# Changing a nanobody's interface with a DUF2225 protein

The target was a DUF2225 domain-containing protein from Methanomicrobiales: MTTIATEERVCAVCGERSPQGLVVEAGREGSADLDLRPPPEQRDTIEHWVQECPHCGYCAPAIDQPVVDGAVGRVGSDGYRAIRAETGTPPLVVRLLCASTLLEHAGRWVEASETALWAAWAADDAGDNEAALRARRRFLDLVEDLRGRGEHYIEDPDAEALVMVDVARRAGEFDRAAGLADRLAAVQDPRFGAIVAFQRARIAARDTGRYTVEETFGGGSR

The starting binder was a 126-residue nanobody: QVQLVESGGGLVQAGGSLRLSCAVSGRTFSRYAIGWFRQAPGKEREFVAGIPWRDDTTYVADSAKGRFTISRDNAKNSVYLQMDSLKPEDTALYYCAAFPGPGYSASFDEYFVLYWGQGTQVTVSS

Computed backbone of the complex, before any changes:
Amino acid sequence: MTTIATEERVCAVCGERSPQGLVVEAGREGSADLDLRPPPEQRDTIEHWVQECPHCGYCAPAIDQPVVDGAVGRVGSDGYRAIRAETGTPPLVVRLLCASTLLEHAGRWVEASETALWAAWAADDAGDNEAALRARRRFLDLVEDLRGRGEHYIEDPDAEALVMVDVARRAGEFDRAAGLADRLAAVQDPRFGAIVAFQRARIAARDTGRYTVEETFGGGSR
Amino acid sequence: QVQLVESGGGLVQAGGSLRLSCAVSGRTFSRYAIGWFRQAPGKEREFVAGIPWRDDTTYVADSAKGRFTISRDNAKNSVYLQMDSLKPEDTALYYCAAFPGPGYSASFDEYFVLYWGQGTQVTVSS
């Protein structure tokens, strides 16, 4: 059972009030996807993970907080408005990409990366393959930038690489996925062996399908 | 290096309450989602409740809904599991676990646990 509260929030950018949904509690049944997407019911609350001011279009985890100094100017910027003006892209995907952009400008790169991956998930749900591809590539680019700065999306570099393998495979970037998977296979971490073997088989088959952790064990996880 | 230390377990009569604590030390507490799992003798370890590191949203297993509440105190780098209306079926070794996931939607899949606590025993007598 999922509980959503509605709370009035004062937008940090324009000062206008709006009702915003907050996930108070959600159920969780089953196995996560290989890119860590949670199972239902948790996955189904994604429309509430980022708020949007209906008056000025500010998108953030909580619109009553400025994610970056100068958020007013950034929400009004040509770059931000271009994302909002994308025709044909599902509204939730646009919201998530807008929030990801502001988080990136704030230097909150880990959160910007996570939000980009959420946009890919929302695009999957809407059946928009092109938007999903763009969001997955954005995630990969942001995480590679983090790594180039000596930072990490996930502090455990093997867990990080495992997520990147799945995201790259689903984006059709099979050479990148293979390179990451081969390095993981060489590490021989007993936690990830079954998943790495599964991923390498899917990459070799040029398979962009969604799979759960449980499916890599044939339903006999643990 | 991150350490998770559980406390608050013990023996309690059915209908009673316990509050478990998970103290997170080492790296920044705010980078991890925290989940509680439990394992009864002869059973598989199962998810109980979880809380993301930046969000007050909670995720609770069906068996614990309405009885257990998970909360976070960022100032103390701690996560709590308030267990009310305890039943003998709640008898288990309770573990906290730290998960990858930089923000609002950790999966709480046991297969991706980064760090486990040592566990604290909860025993509910009938």

Numbering runs sequentially along each chain and follows no antibody scheme. Every structure and outcome here was computed, and none came from a binding measurement.

The site combined an exposed strand, a helical surface and a hydrophobic patch. The binder's CDR2 paired with the target strand at V24 and A26. CDR3 crossed target W49 and W118, beside the acidic E111 and E114, and reached the patch formed by L36, L162, F192, I195, V213 and F217. CDR1 met target E155.

## Round 1: D109->W

In CDR3, binder D109 hydrogen-bonded to target S31 and the backbone of A32. With tryptophan there, the design was far inferior to the start by the score.

W109 found no stable partner, the binder shifted, and backbone bonds from CDR3 to target E114 and R28 disappeared. The indole was probably too bulky for this polar spot.

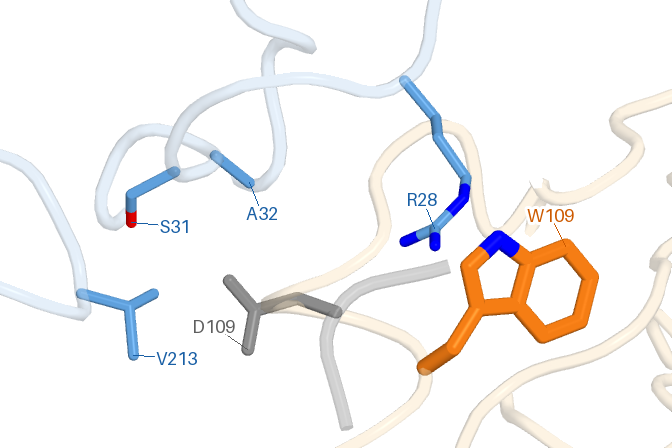
D109->W is shown with the old side chain gray, the new one orange, and target R28, S31, A32 and V213 blue. Dashes in these pictures mark polar contacts in a single prediction; some don't hold up in repeat predictions, and the text doesn't count them.

## Round 2: Y104->T

Threonine replaced binder Y104, a CDR3 residue resting against target W118. By the score, the result was level with the start, which remained the current lead.

T104 lay against target W49 and bonded through its backbone to Q42. These contacts may have offset the loss of the ring.

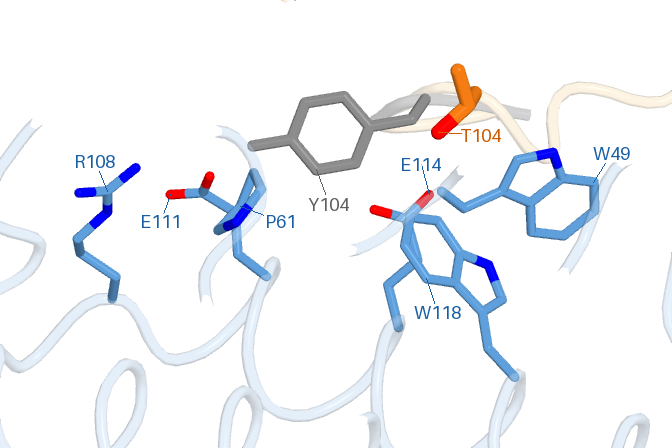
Y104->T is shown near target W49, E111, E114 and W118.

## Round 3: Y104->D, S105->E and D109->P

Three CDR3 residues changed together. Binder Y104 had touched target W118, S105 had sat against W49 and hydrogen-bonded to W118, and D109 had held S31 and A32. The combination proved far inferior by the score.

No reliable pose emerged. Carboxylates near an already acidic surface could have been costly, as could a proline constraining the loop, but their effects could not be separated.

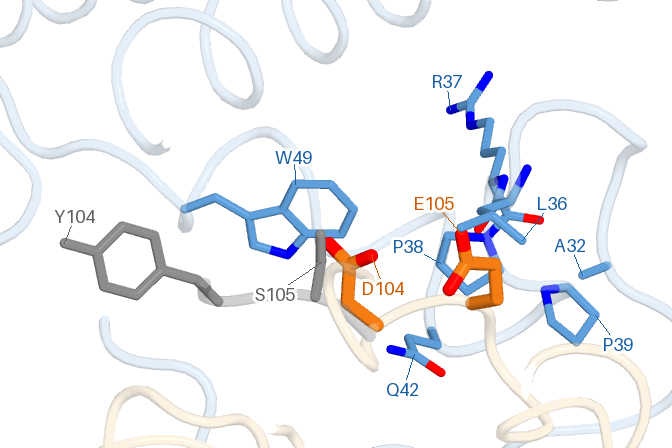
Y104->D and S105->E are laid onto the earlier pose, near target P38, Q42 and W49.

## Round 4: Y111->S

Binder Y111 in CDR3 lay against target R191, F192, I195, V213 and F217, and bonded to the R191 backbone. The score placed the serine variant as inferior to the current lead.

S111 only grazed the patch. A small polar side chain presumably left too much hydrophobic surface uncovered.

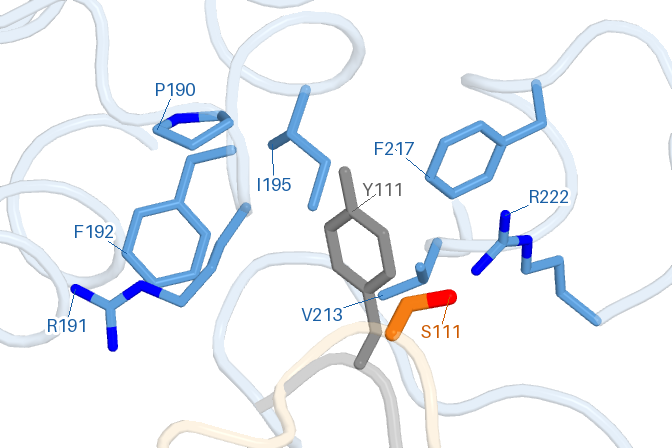
Y111->S is shown with target R191, F192, I195, V213 and F217.

## Round 5: Y32->R

This change put arginine in place of binder Y32, the CDR1 hydrogen-bond partner of target E155. It was inferior by the score, and by a wide margin.

The binder adopted a different pose, with R32 forming a salt bridge to target E114. That ion pair apparently could not make up for losing the original arrangement.

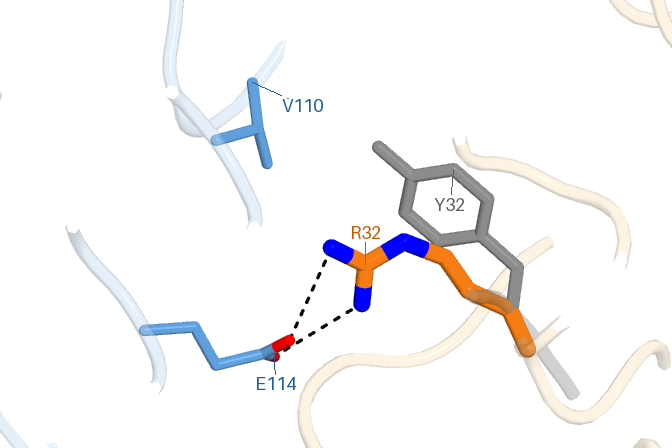
Y32->R is shown near target V110 and E114, with the old binder laid onto the new pose.

## Round 6: G103->R

Binder G103 in CDR3 contacted target E114 through a backbone hydrogen bond. Arginine here was superior by the score, and this design became the current lead.

R103 kept that bond and added a salt bridge to target E111. Elsewhere, binder D62 gained contact with target E29 and binder F112 with target A159, while binder D109 released target A32. The likely benefit was a positive charge reaching the acidic surface from the existing pose.

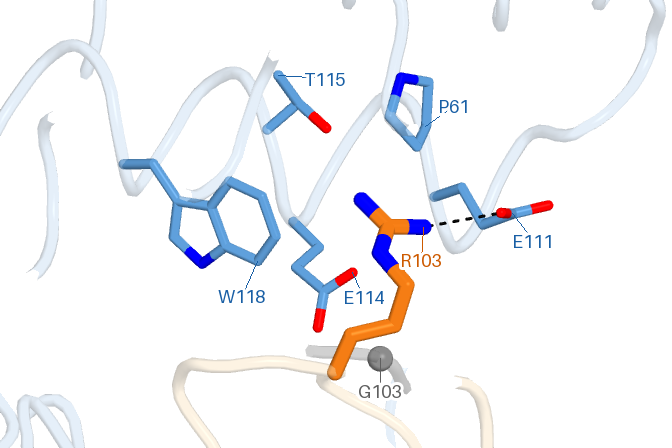
G103->R is shown with target E111, E114, T115 and W118.

## Round 7: D56->S

Binder D56 in CDR2 only brushed target V24. Serine gave a design superior by the score and was carried forward with R103.

S56 made equally little contact, so the local picture did not explain the gain. Farther away, binder R103 exchanged its backbone bond to target E114 for bonds to T115 and the E111 backbone, and binder Y104 met target V23. Shedding a negative charge near an acidic target may have helped.

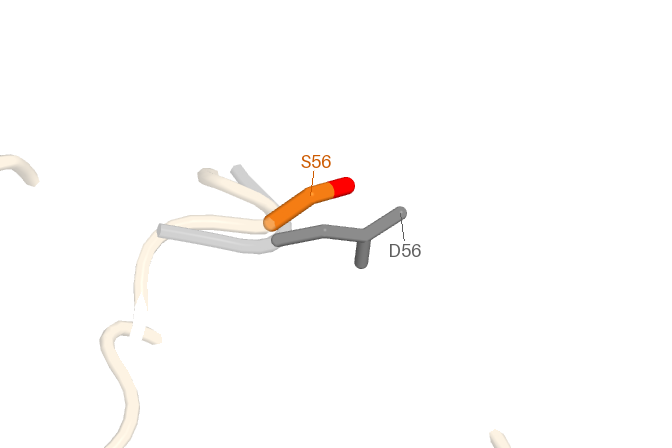
D56->S is shown with no target residue close enough to draw.

## Round 8: P102->L

In the current lead, binder P102 in CDR3 had no persistent contact with the target. Its change to leucine was neither superior nor inferior by the score, and proline stayed.

L102 reached target V110, but that hydrophobic contact seemed to bring little net benefit.

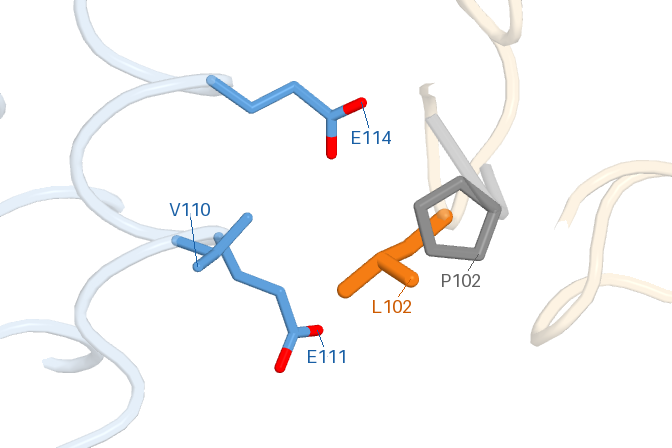
P102->L is shown beside target V110, E111 and E114.

## Round 9: R31->I

Binder R31 in CDR1, which hydrogen-bonded to the backbone of target H152, became isoleucine. By the score, the variant was far inferior.

It could not be placed on the target with confidence. An isoleucine side chain cannot donate hydrogen bonds, so CDR1 may have lost an anchor, though the uncertain pose left this unresolved.

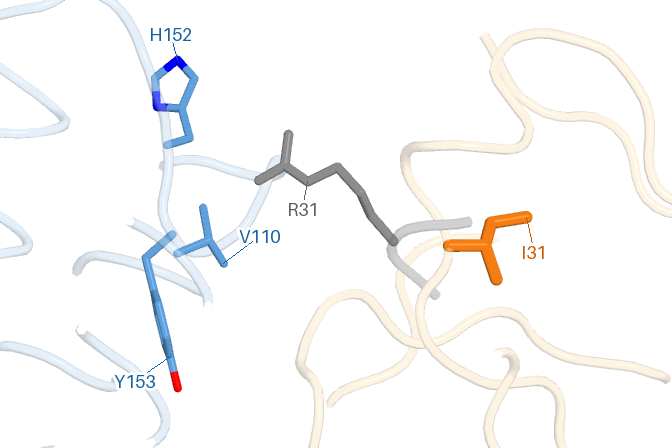
R31->I is laid onto the earlier pose, near target V110, H152 and Y153.

## Round 10: R103->N

By now binder R103 formed salt bridges with target E111 and E114, bonded to T115 and the E111 backbone, and leaned on W118. Asparagine left the design far inferior by the score.

Only the W118 contact survived at this position. Binder F112 also lost target I195, and binder Y115 lost target E155. The short, neutral amide probably lacked both the reach and the charge to engage the glutamates.

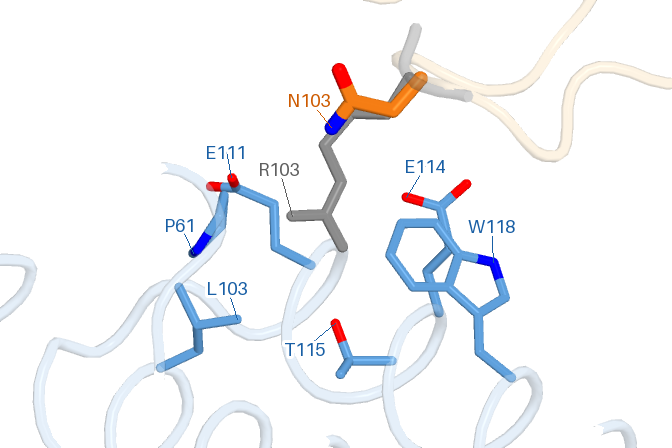
R103->N is shown with target E111, E114, T115 and W118.

## Round 11: Y59->L

Leucine replaced binder Y59, which sat against target A26 and Q42 from CDR2. The outcome was inferior by the score.

L59 merely skimmed target R28, and the pose shifted. Binder R31 gained a salt bridge to target E155, but Y32 lost its bond there, and binder T58 lost its backbone pairing with target V24 and A26. The tyrosine ring probably helped keep the strands aligned.

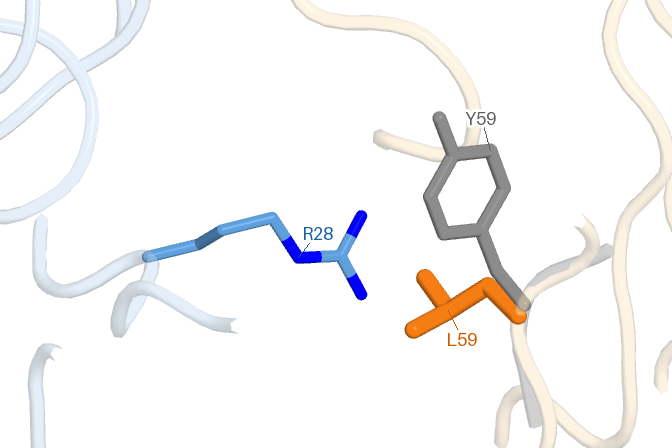
Y59->L is shown near target R28, with the old binder laid onto the new pose.

## Round 12: T57->V, Y111->V and L114->Q

In CDR2, binder T57 touched target V23 and bonded to its backbone. In CDR3, Y111 now lay on target V213, F217 and R222, while L114 scarcely reached target I154 and D156. Together the changes were superior by the score, and all three entered the current lead.

V57 stayed against target V23, V111 contacted target F192, I195, V213 and F217, and Q114 remained peripheral. The gain came even though binder R103 lost its salt bridge to target E111. Valine may have suited the hydrophobic patch where serine had not, but no change was tested alone, so none could take the credit.

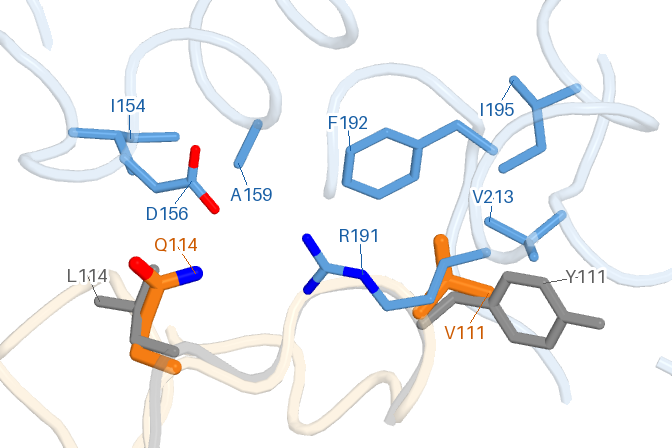
Y111->V and L114->Q are shown with target I154, D156, F192, I195 and V213.

## Round 13: T58->H

Binder T58 paired backbone to backbone with target V24 and A26. Histidine in its place was inferior by the score.

H58 kept the pairing and added hydrogen bonds to target E25 and the V24 backbone. However, binder R31 lost target H152, and binder Y104 traded target V23 and Q42 for E114. Accommodating the larger ring may have cost more elsewhere than it gained locally.

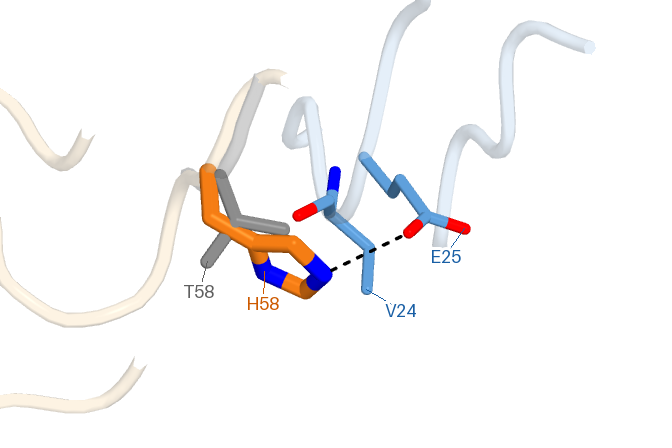
T58->H is shown beside target V24 and E25.

## Round 14: Y104->K

Binder Y104 now rested on target V23 and W49, with a backbone bond to Q42. By the score, lysine was inferior to it.

K104 instead touched target W118 and bonded through its backbone to E114, forming no salt bridge. Binder R103 lost target W118, and binder R31 lost target H152. Since the tolerated threonine had contacted W49 and Q42, albeit in an earlier design, holding that location may have mattered more than having a ring.

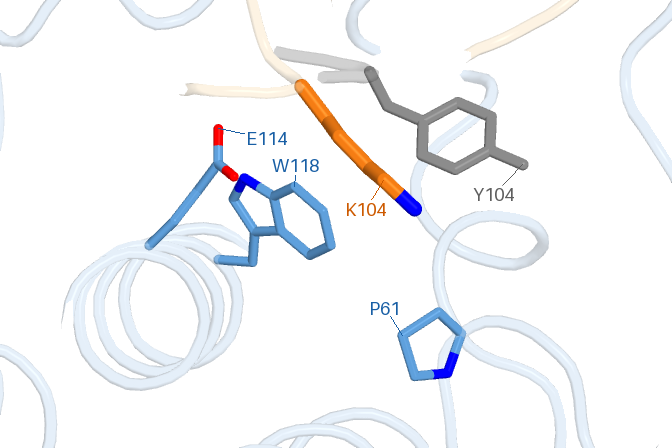
Y104->K is shown near target P61, E114 and W118, with the old binder laid onto the new pose.

## The final design and what the target favored

The best design came from round 12: QVQLVESGGGLVQAGGSLRLSCAVSGRTFSRYAIGWFRQAPGKEREFVAGIPWRDSVTYVADSAKGRFTISRDNAKNSVYLQMDSLKPEDTALYYCAAFPGPRYSASFDEVFVQYWGQGTQVTVSS

It carried D56->S, T57->V, G103->R, Y111->V and L114->Q. It was far superior to the start by the score, with a confidently predicted interface.

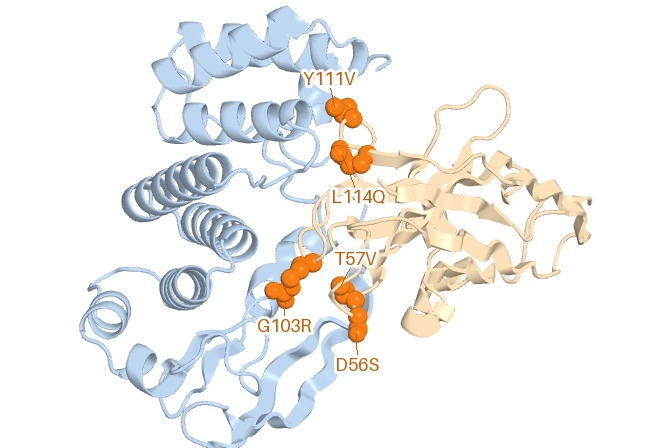
The final complex is shown with the target pale blue, the binder pale orange, and side chains that differ from the start as orange spheres.

Along the target strand, the predictions favored backbone pairing through a compact binder T58, with aromatic Y59 beside it and serine over aspartate at 56. In CDR1 they favored the hydrogen-bond donors R31 and Y32, facing the target loop from H152 to E155.

In CDR3 they favored a long, positive arginine at 103, although its salt bridges did not persist in the final model. Binder position 104 accepted tyrosine or threonine against target W49, next to a small S105 among the target's tryptophans. The hydrophobic patch was best served by nonpolar surface, supplied by binder V111 and F112.

The predictions disfavored tryptophan at binder position 109, serine at 111, lysine at 104, and acids at 104 and 105 combined with proline at 109. They also went against new hydrogen bonds or salt bridges that came at the expense of the established pose.